Designing a nanobody against a sigma-70 region 4 domain protein

The target's only cysteine sits in a helix, at a site it shares with leucines, lysines and a loop bearing aspartates. That target is an RNA polymerase sigma-70 region 4 domain-containing protein from Methanobrevibacter sp., and the binder is a nanobody. All structures and outcomes here are predicted, not measured.

Target: MVSNIVKLAKIALADVDRAKVVALIDCINLTNQEKEIVIKTELEGLRLYDMADNLSLSLDSISHIKQSAMRKIGVYLTQKLQ

Starting nanobody: QVQLVESGGGVVQPGRSLRLSCAASGSLSSFKIIGWYRQAPGKQRELVASIFTEFGITNYADSVKGRFTISRDNSKNTMYLQMNSLKPEDTAVYYCYASRGLLPLIFGDSDGIYWGQGTQVTVSS

Predicted starting complex, target first:
Amino acid sequence: MVSNIVKLAKIALADVDRAKVVALIDCINLTNQEKEIVIKTELEGLRLYDMADNLSLSLDSISHIKQSAMRKIGVYLTQKLQ
Amino acid sequence: QVQLVESGGGVVQPGRSLRLSCAASGSLSSFKIIGWYRQAPGKQRELVASIFTEFGITNYADSVKGRFTISRDNSKNTMYLQMNSLKPEDTAVYYCYASRGLLPLIFGDSDGIYWGQGTQVTVSS
């Protein structure tokens, strides 16, 4: 079930201006692992399965980390829109 | 280029309602975000309400939540702002806007954002 916060993050990360997307990610207090997973999966098209293999983490761990990152991005966007 | 034309503004007493309209010359569904800003004399422009068109998510400023409703009619390429329980502090010029992306709004970049000319709303006894 995808929350409105996560939907907002997906809209922002899908912007064609990749420099602005990277700038957005850099403005948010994400861990290095969160940044890597967001960039690879949302910008570069890797699957969560590929990230689990690349990082030697379980799929559940990758999914949890990505959900945390997407919520952080969405909260940031909600605050900036006010 | 897309043109946005607001209408429906006017002078009303506190507690009354107004509905603003914004007609677009092009398809509103081609934009990622559509919505309304307002600017009162001597104040900065304030986001009032927005629709994120892909998912139909609405967003409102805290000052208008529960009183204002943003909507659109795709068949008429028109968006609306229903303003209920109007207060004197709602007095402002209201501008509709449409943006090709969320990030131009976030970073204050005018590229890809279109604005209407504005319509005056005055709430006064």

Numbering is sequential along each chain, not an antibody scheme. Every substitution is in the nanobody, and each variant faces the reference, the best design so far.

1. Do phenylalanine 52 to alanine and leucine 103 to isoleucine make a stronger binder or a weaker one? Result: weaker, by prediction. In CDR2, Phe52 covers target Leu8 and Leu81; in CDR3, Leu103 meets target Ala12, Asp15, Lys20 and Val21. The variant has no reliable pose, and either substitution could be responsible.

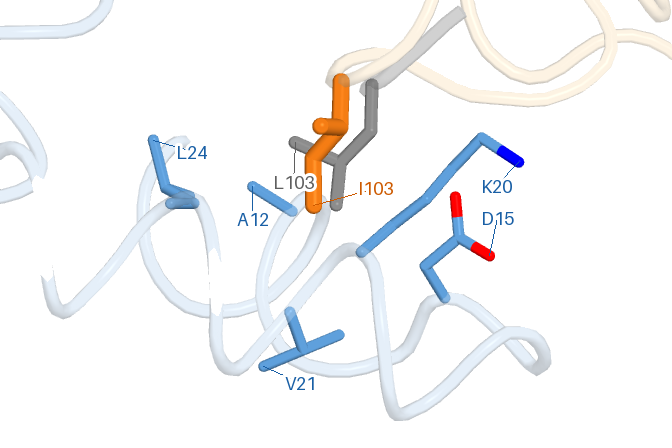
Leucine 103 to isoleucine near target Asp15, Lys20 and Val21, with the old side chain gray, the new orange and target residues blue. Dashes in these pictures mark polar contacts in a single prediction; the text follows the consensus of the predictions, so the two can differ.

2. Does binding get worse or better with phenylalanine 55 to tryptophan and asparagine 59 to tyrosine? Result: most likely neither, in the model. Trp55 meets target Lys7 and Ile11 just as phenylalanine does, while position 59 merely shifts a glancing contact from Leu81 to Thr78.

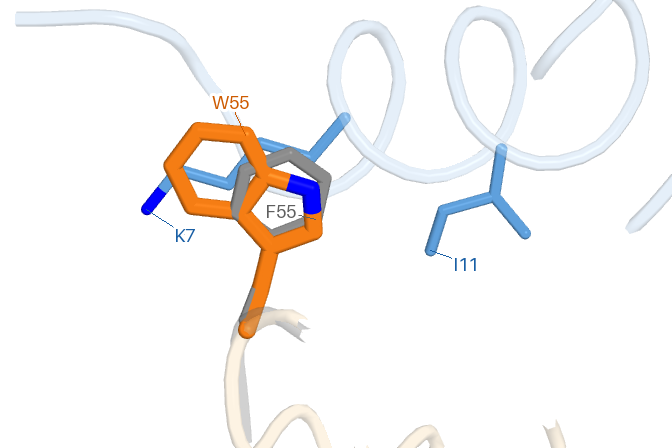
Phenylalanine 55 to tryptophan beside target Lys7 and Ile11.

3. Is leucine 102 to phenylalanine affinity-enhancing, affinity-reducing or neutral? Result: predicted to reduce affinity. This CDR3 leucine nestles among target Leu8, Ala12, Leu77 and Leu81. No dependable pose emerges for the ring, which may be too bulky there.

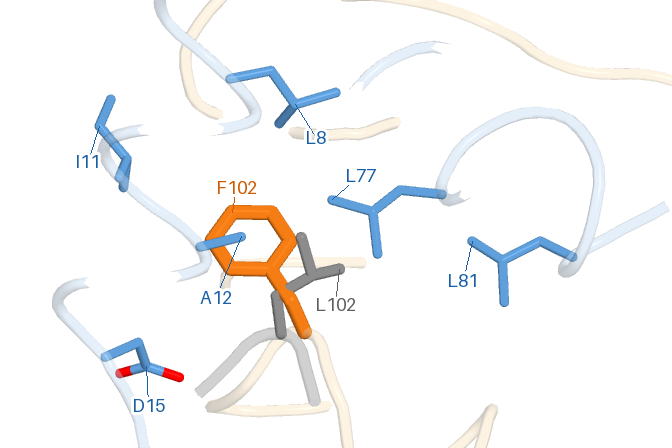
Leucine 102 to phenylalanine among target Leu8, Ala12, Leu77 and Leu81.

4. Is the binder improved by leucine 102 to glycine and proline 104 to glutamate? Result: no; predicted binding worsens greatly. The pose becomes uncertain. Glycine removes a hydrophobic side chain, and glutamate puts an acid where proline grazes target Asp15; both could hurt.

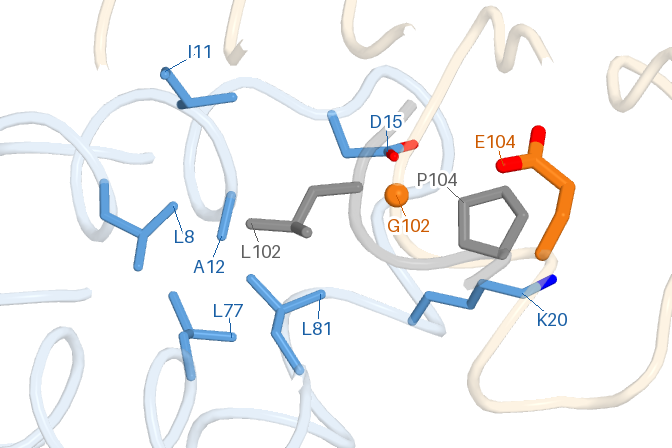
Leucine 102 to glycine and proline 104 to glutamate, overlaid on the earlier pose near target Leu8, Ala12 and Asp15.

5. Which describes glutamate 54 to tyrosine with isoleucine 106 to tryptophan: stronger or weaker? Result: far weaker, as modelled. Glu54 only skims target Ile11, whereas Ile106 rests against Leu77, Lys80 and Leu81. Crowding by tryptophan is plausible, but with two substitutions and no trustworthy pose, the cause stays open.

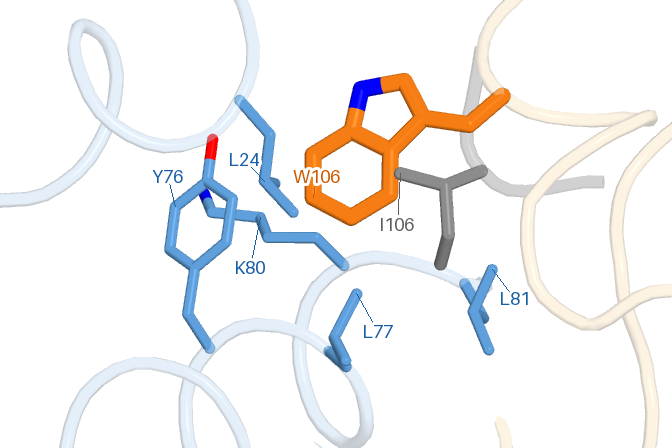
Isoleucine 106 to tryptophan near target Leu77, Lys80 and Leu81.

6. What happens to binding with phenylalanine 52 to threonine and phenylalanine 55 to valine? Result: it is predicted to improve, and both enter the reference. Thr52 just brushes target Leu8, and Val55 keeps Lys7 but loses Ile11. Binder Ile33 now reaches Leu81 and Ile57 reaches Leu8, while Leu102 leaves Leu77 and Leu81. Smaller side chains may let the loops resettle.

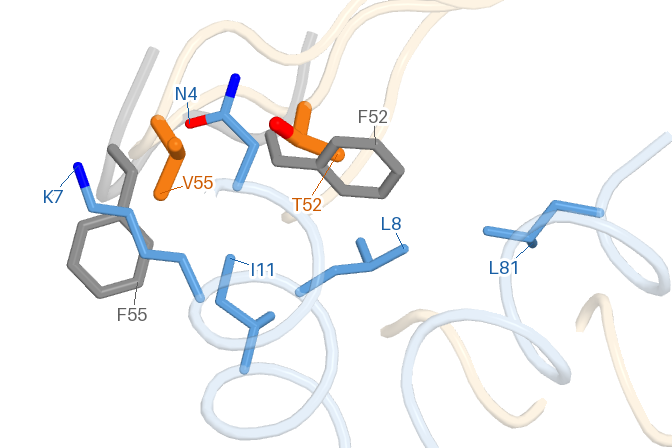
Phenylalanine 52 to threonine and phenylalanine 55 to valine near target Lys7, Leu8 and Leu81.

7. How would you categorise glycine 101 to lysine with aspartate 109 to proline? Result: strongly affinity-reducing, by prediction. Gly101 lies lightly against target Asp15, and Asp109 forms a salt bridge with Lys20. Proline cannot make that bridge, and both substitutions could distort CDR3, though no firm pose is available to check.

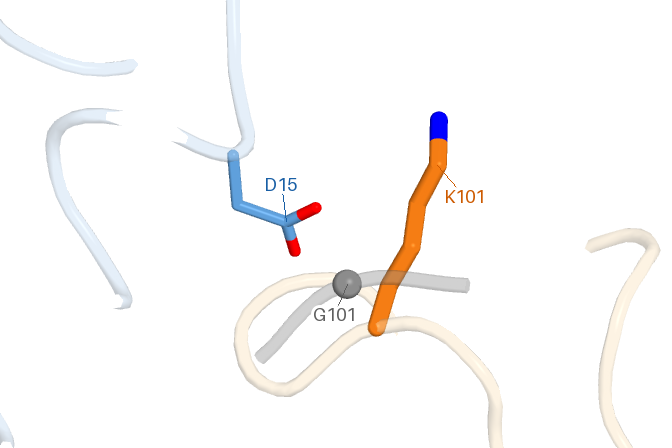
Glycine 101 to lysine beside target Asp15.

8. Do isoleucine 33 to valine and phenylalanine 107 to glutamate improve the binder? Result: no; modelled binding is much worse. Ile33, in CDR1, contacts target Leu81, while Phe107 lies across Lys20, Ala23 and Leu24. The variant cannot be placed reliably, perhaps because a charge replaces a ring on largely nonpolar surface.

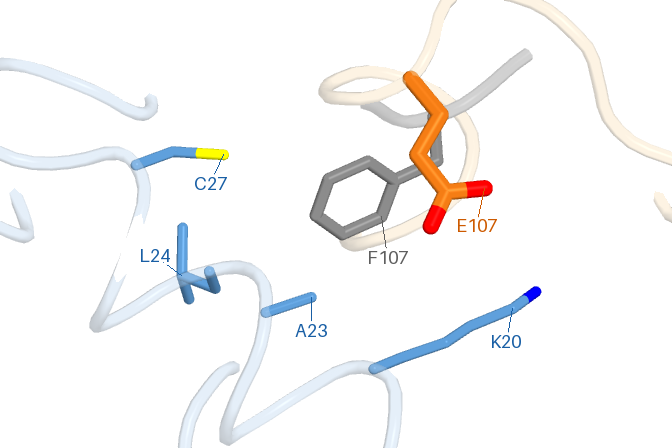
Phenylalanine 107 to glutamate near target Lys20, Ala23, Leu24 and Cys27.

9. Is the variant with isoleucine 57 to tyrosine and leucine 103 to glutamate stronger or weaker? Result: predicted to be far weaker. Ile57 meets target Asn4 and Leu8; Leu103 meets Asp15, Lys20, Val21 and Leu24. No convincing pose remains. Burying an acid beside Asp15 could be costly, although tyrosine may contribute.

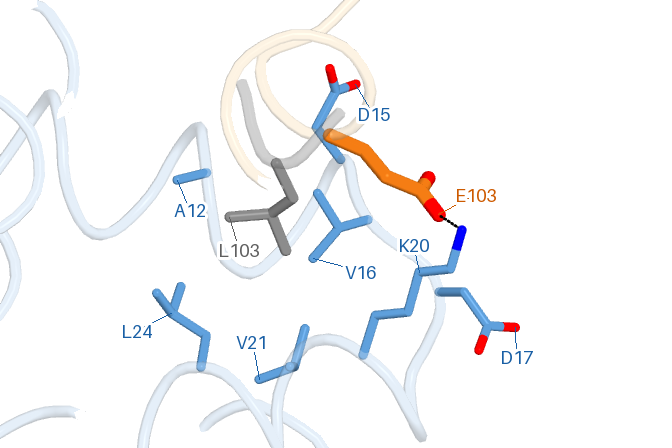
Leucine 103 to glutamate near target Asp15, Lys20, Val21 and Leu24.

10. Is binding worse or better with threonine 52 to phenylalanine and leucine 102 to isoleucine? Result: better, the model suggests, and both are kept. The restored ring covers target Leu8, Thr78 and Leu81, far more than threonine reaches. Ile102 retains Ile11 and Ala12 but gives up Leu8, which binder Val55 now contacts. The two may share this hydrophobic surface well.

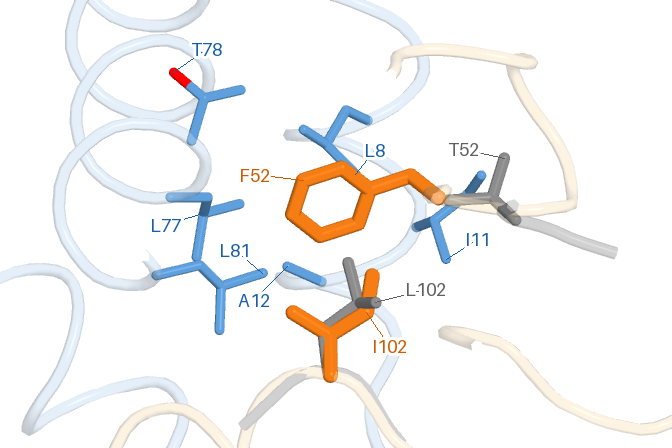
Threonine 52 to phenylalanine and leucine 102 to isoleucine near target Leu8, Ile11, Thr78 and Leu81.

11. Do valine 55 to proline and leucine 103 to phenylalanine enhance or reduce affinity? Result: they reduce predicted affinity. Pro55 adds target Asn4 to Lys7 and Leu8, and Phe103 keeps leucine's partners. However, binder Ile102 loses Ile11 and Ile106 loses Leu81, so gains elsewhere may not offset disturbed CDR3 packing.

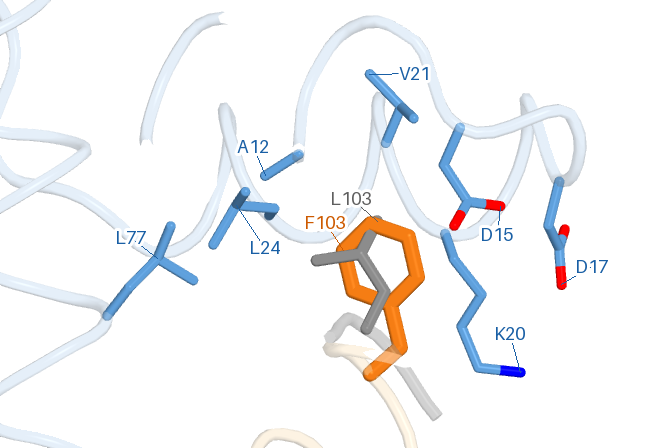
Leucine 103 to phenylalanine near target Asp15, Lys20, Val21 and Leu24.

12. Is the binder improved by proline 104 to aspartate and phenylalanine 107 to tryptophan? Result: apparently not; computed binding worsens. Trp107 keeps target Lys20, Ala23, Leu24 and Cys27, adding a hydrogen bond to the Lys20 backbone. Asp104 gains a salt bridge to Lys20 but sits near Asp15, where repulsion may outweigh these additions.

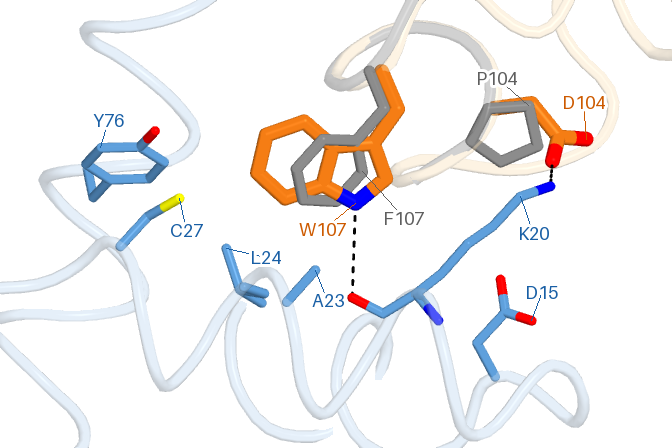
Proline 104 to aspartate and phenylalanine 107 to tryptophan near target Asp15, Lys20 and Leu24.

13. Stronger or weaker: glutamate 54 to asparagine with isoleucine 102 to aspartate? Result: much weaker, by prediction. Both original residues contact target Ile11, and Ile102 also meets Ala12. The model finds no secure pose; a carboxylate against these nonpolar residues is the likelier cause.

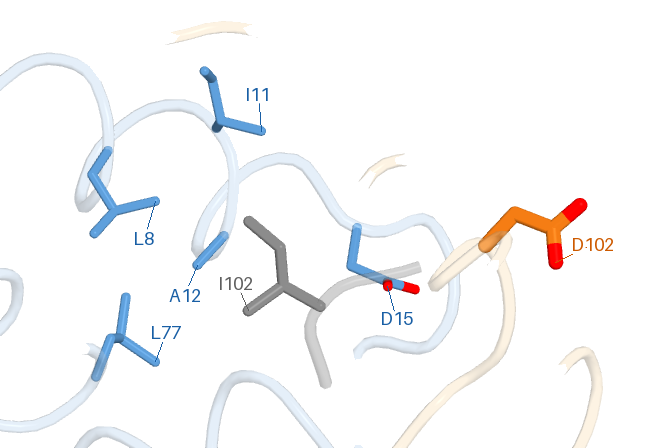
Isoleucine 102 to aspartate, overlaid on the earlier pose near target Ile11 and Ala12.

14. Which way does binding move with leucine 105 to valine? Result: predicted binding improves, and valine joins the reference. Both side chains lean on target Leu81, and framework Leu47 loses its contact there. These contacts do not explain the gain.

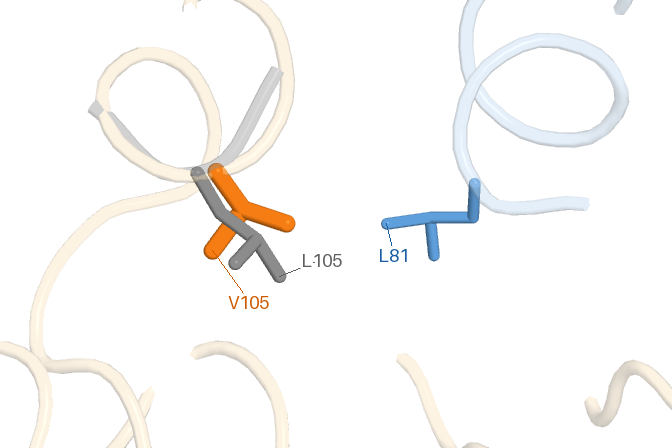
Leucine 105 to valine beside target Leu81.

15. Where does proline 104 to isoleucine belong: enhancing, reducing or neutral? Result: about neutral for predicted affinity, so proline stays. Proline skims target Asp15 and Lys20, and isoleucine only Lys20. The extra hydrophobic bulk seems to find little to cover.

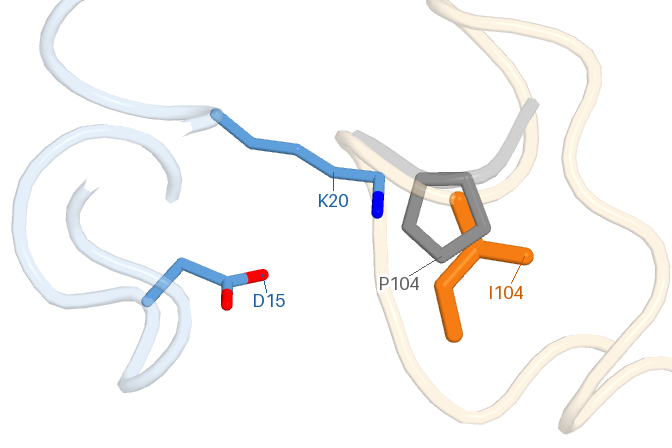
Proline 104 to isoleucine near target Asp15 and Lys20.

16. Does isoleucine 106 to glutamine improve the binder? Result: no; expected binding falls sharply. Isoleucine presses against target Leu77 and Lys80, whereas glutamine only grazes Tyr76. A polar amide seems a poor partner for leucine and the hydrocarbon stem of lysine.

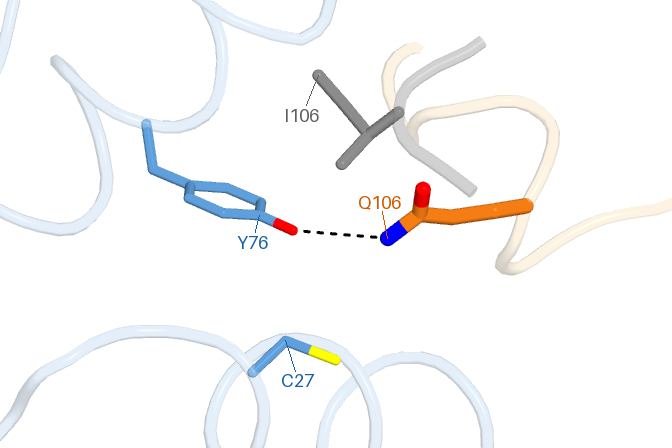
Isoleucine 106 to glutamine near target Cys27 and Tyr76, with the old binder overlaid on the new pose.

17. Does leucine 103 to glutamine give a stronger binder or a weaker one? Result: a far weaker one, as computed. Gln103 meets target Val16 and makes backbone-mediated hydrogen bonds with Asp15 and Asp17, but abandons Lys20, Val21 and Leu24. The new bonds evidently cannot replace leucine's packing.

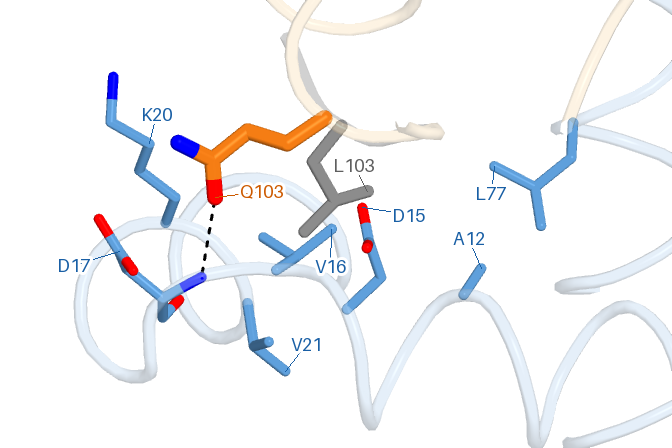
Leucine 103 to glutamine near target Asp15, Val16, Asp17 and Val21.

18. Does binding get worse or better with isoleucine 102 to leucine? Result: worse, the model indicates. Both isomers contact target Ile11 and Ala12, though binder Val55 loses a backbone hydrogen bond to Asn4. Isoleucine's branching may fit better, but the contacts leave the reason unclear.

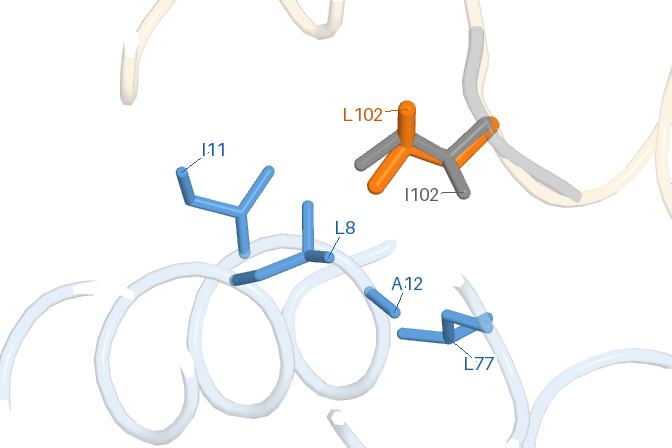
Isoleucine 102 to leucine near target Ile11 and Ala12.

19. How should we classify threonine 53 to valine with proline 104 to alanine? Result: affinity-enhancing in the model, and both are kept. Neither residue at 53 steadily touches the target, and Ala104 only brushes Lys20. Binder Ile102 loses Ala12, Val55 loses its hydrogen bond to Asn4, and Asp109 nears the like-charged Asp17, so contacts do not account for the improvement.

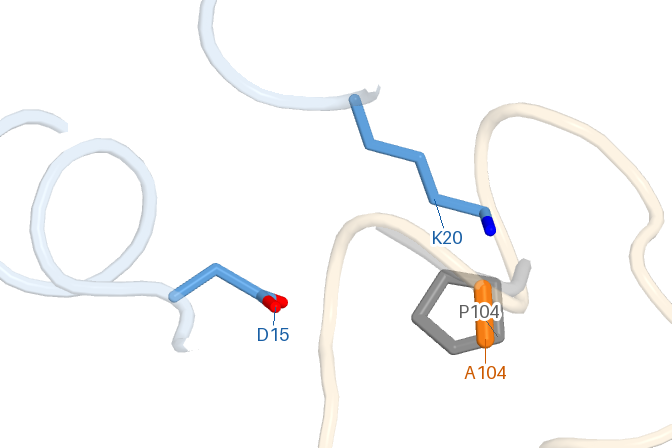
Proline 104 to alanine near target Asp15 and Lys20.

This last variant is the best overall, predicted to bind far better than the start, with a confidently modelled interface. It differs by Val53, Val55, Ile102, Ala104 and Val105.

Final nanobody: QVQLVESGGGVVQPGRSLRLSCAASGSLSSFKIIGWYRQAPGKQRELVASIFVEVGITNYADSVKGRFTISRDNSKNTMYLQMNSLKPEDTAVYYCYASRGILAVIFGDSDGIYWGQGTQVTVSS

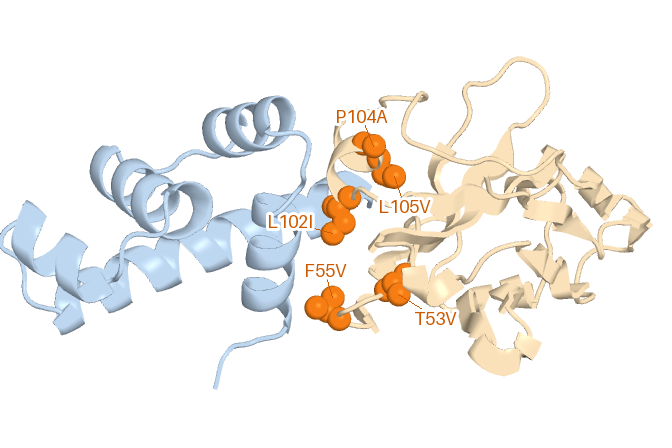
The final complex, target pale blue and binder pale orange, with side chains that differ from the start as orange spheres.

What, then, does this target want? The predictions favor hydrophobic coverage of its helices. In CDR2, the best design sets Phe52 against target Leu8, Leu77, Thr78 and Leu81, with compact Val55 and Ile57 near Asn4. In CDR3, single substitutions support isoleucine at 102 by target Ile11, leucine at 103 by Val21 and Leu24, valine at 105, and isoleucine at 106 by Leu77 and Lys80. Phe107 over target Ala23, Leu24 and Cys27, and the Asp109 salt bridge to Lys20, look worth keeping, though neither is tested alone.

The predictions disfavor phenylalanine at 102 and glutamine at 103 or 106. Variants placing acids at 102, 103, 104 or 107 also fare worse, always alongside a second substitution. Here, added hydrogen bonds appear a poor trade for well-fitted nonpolar side chains.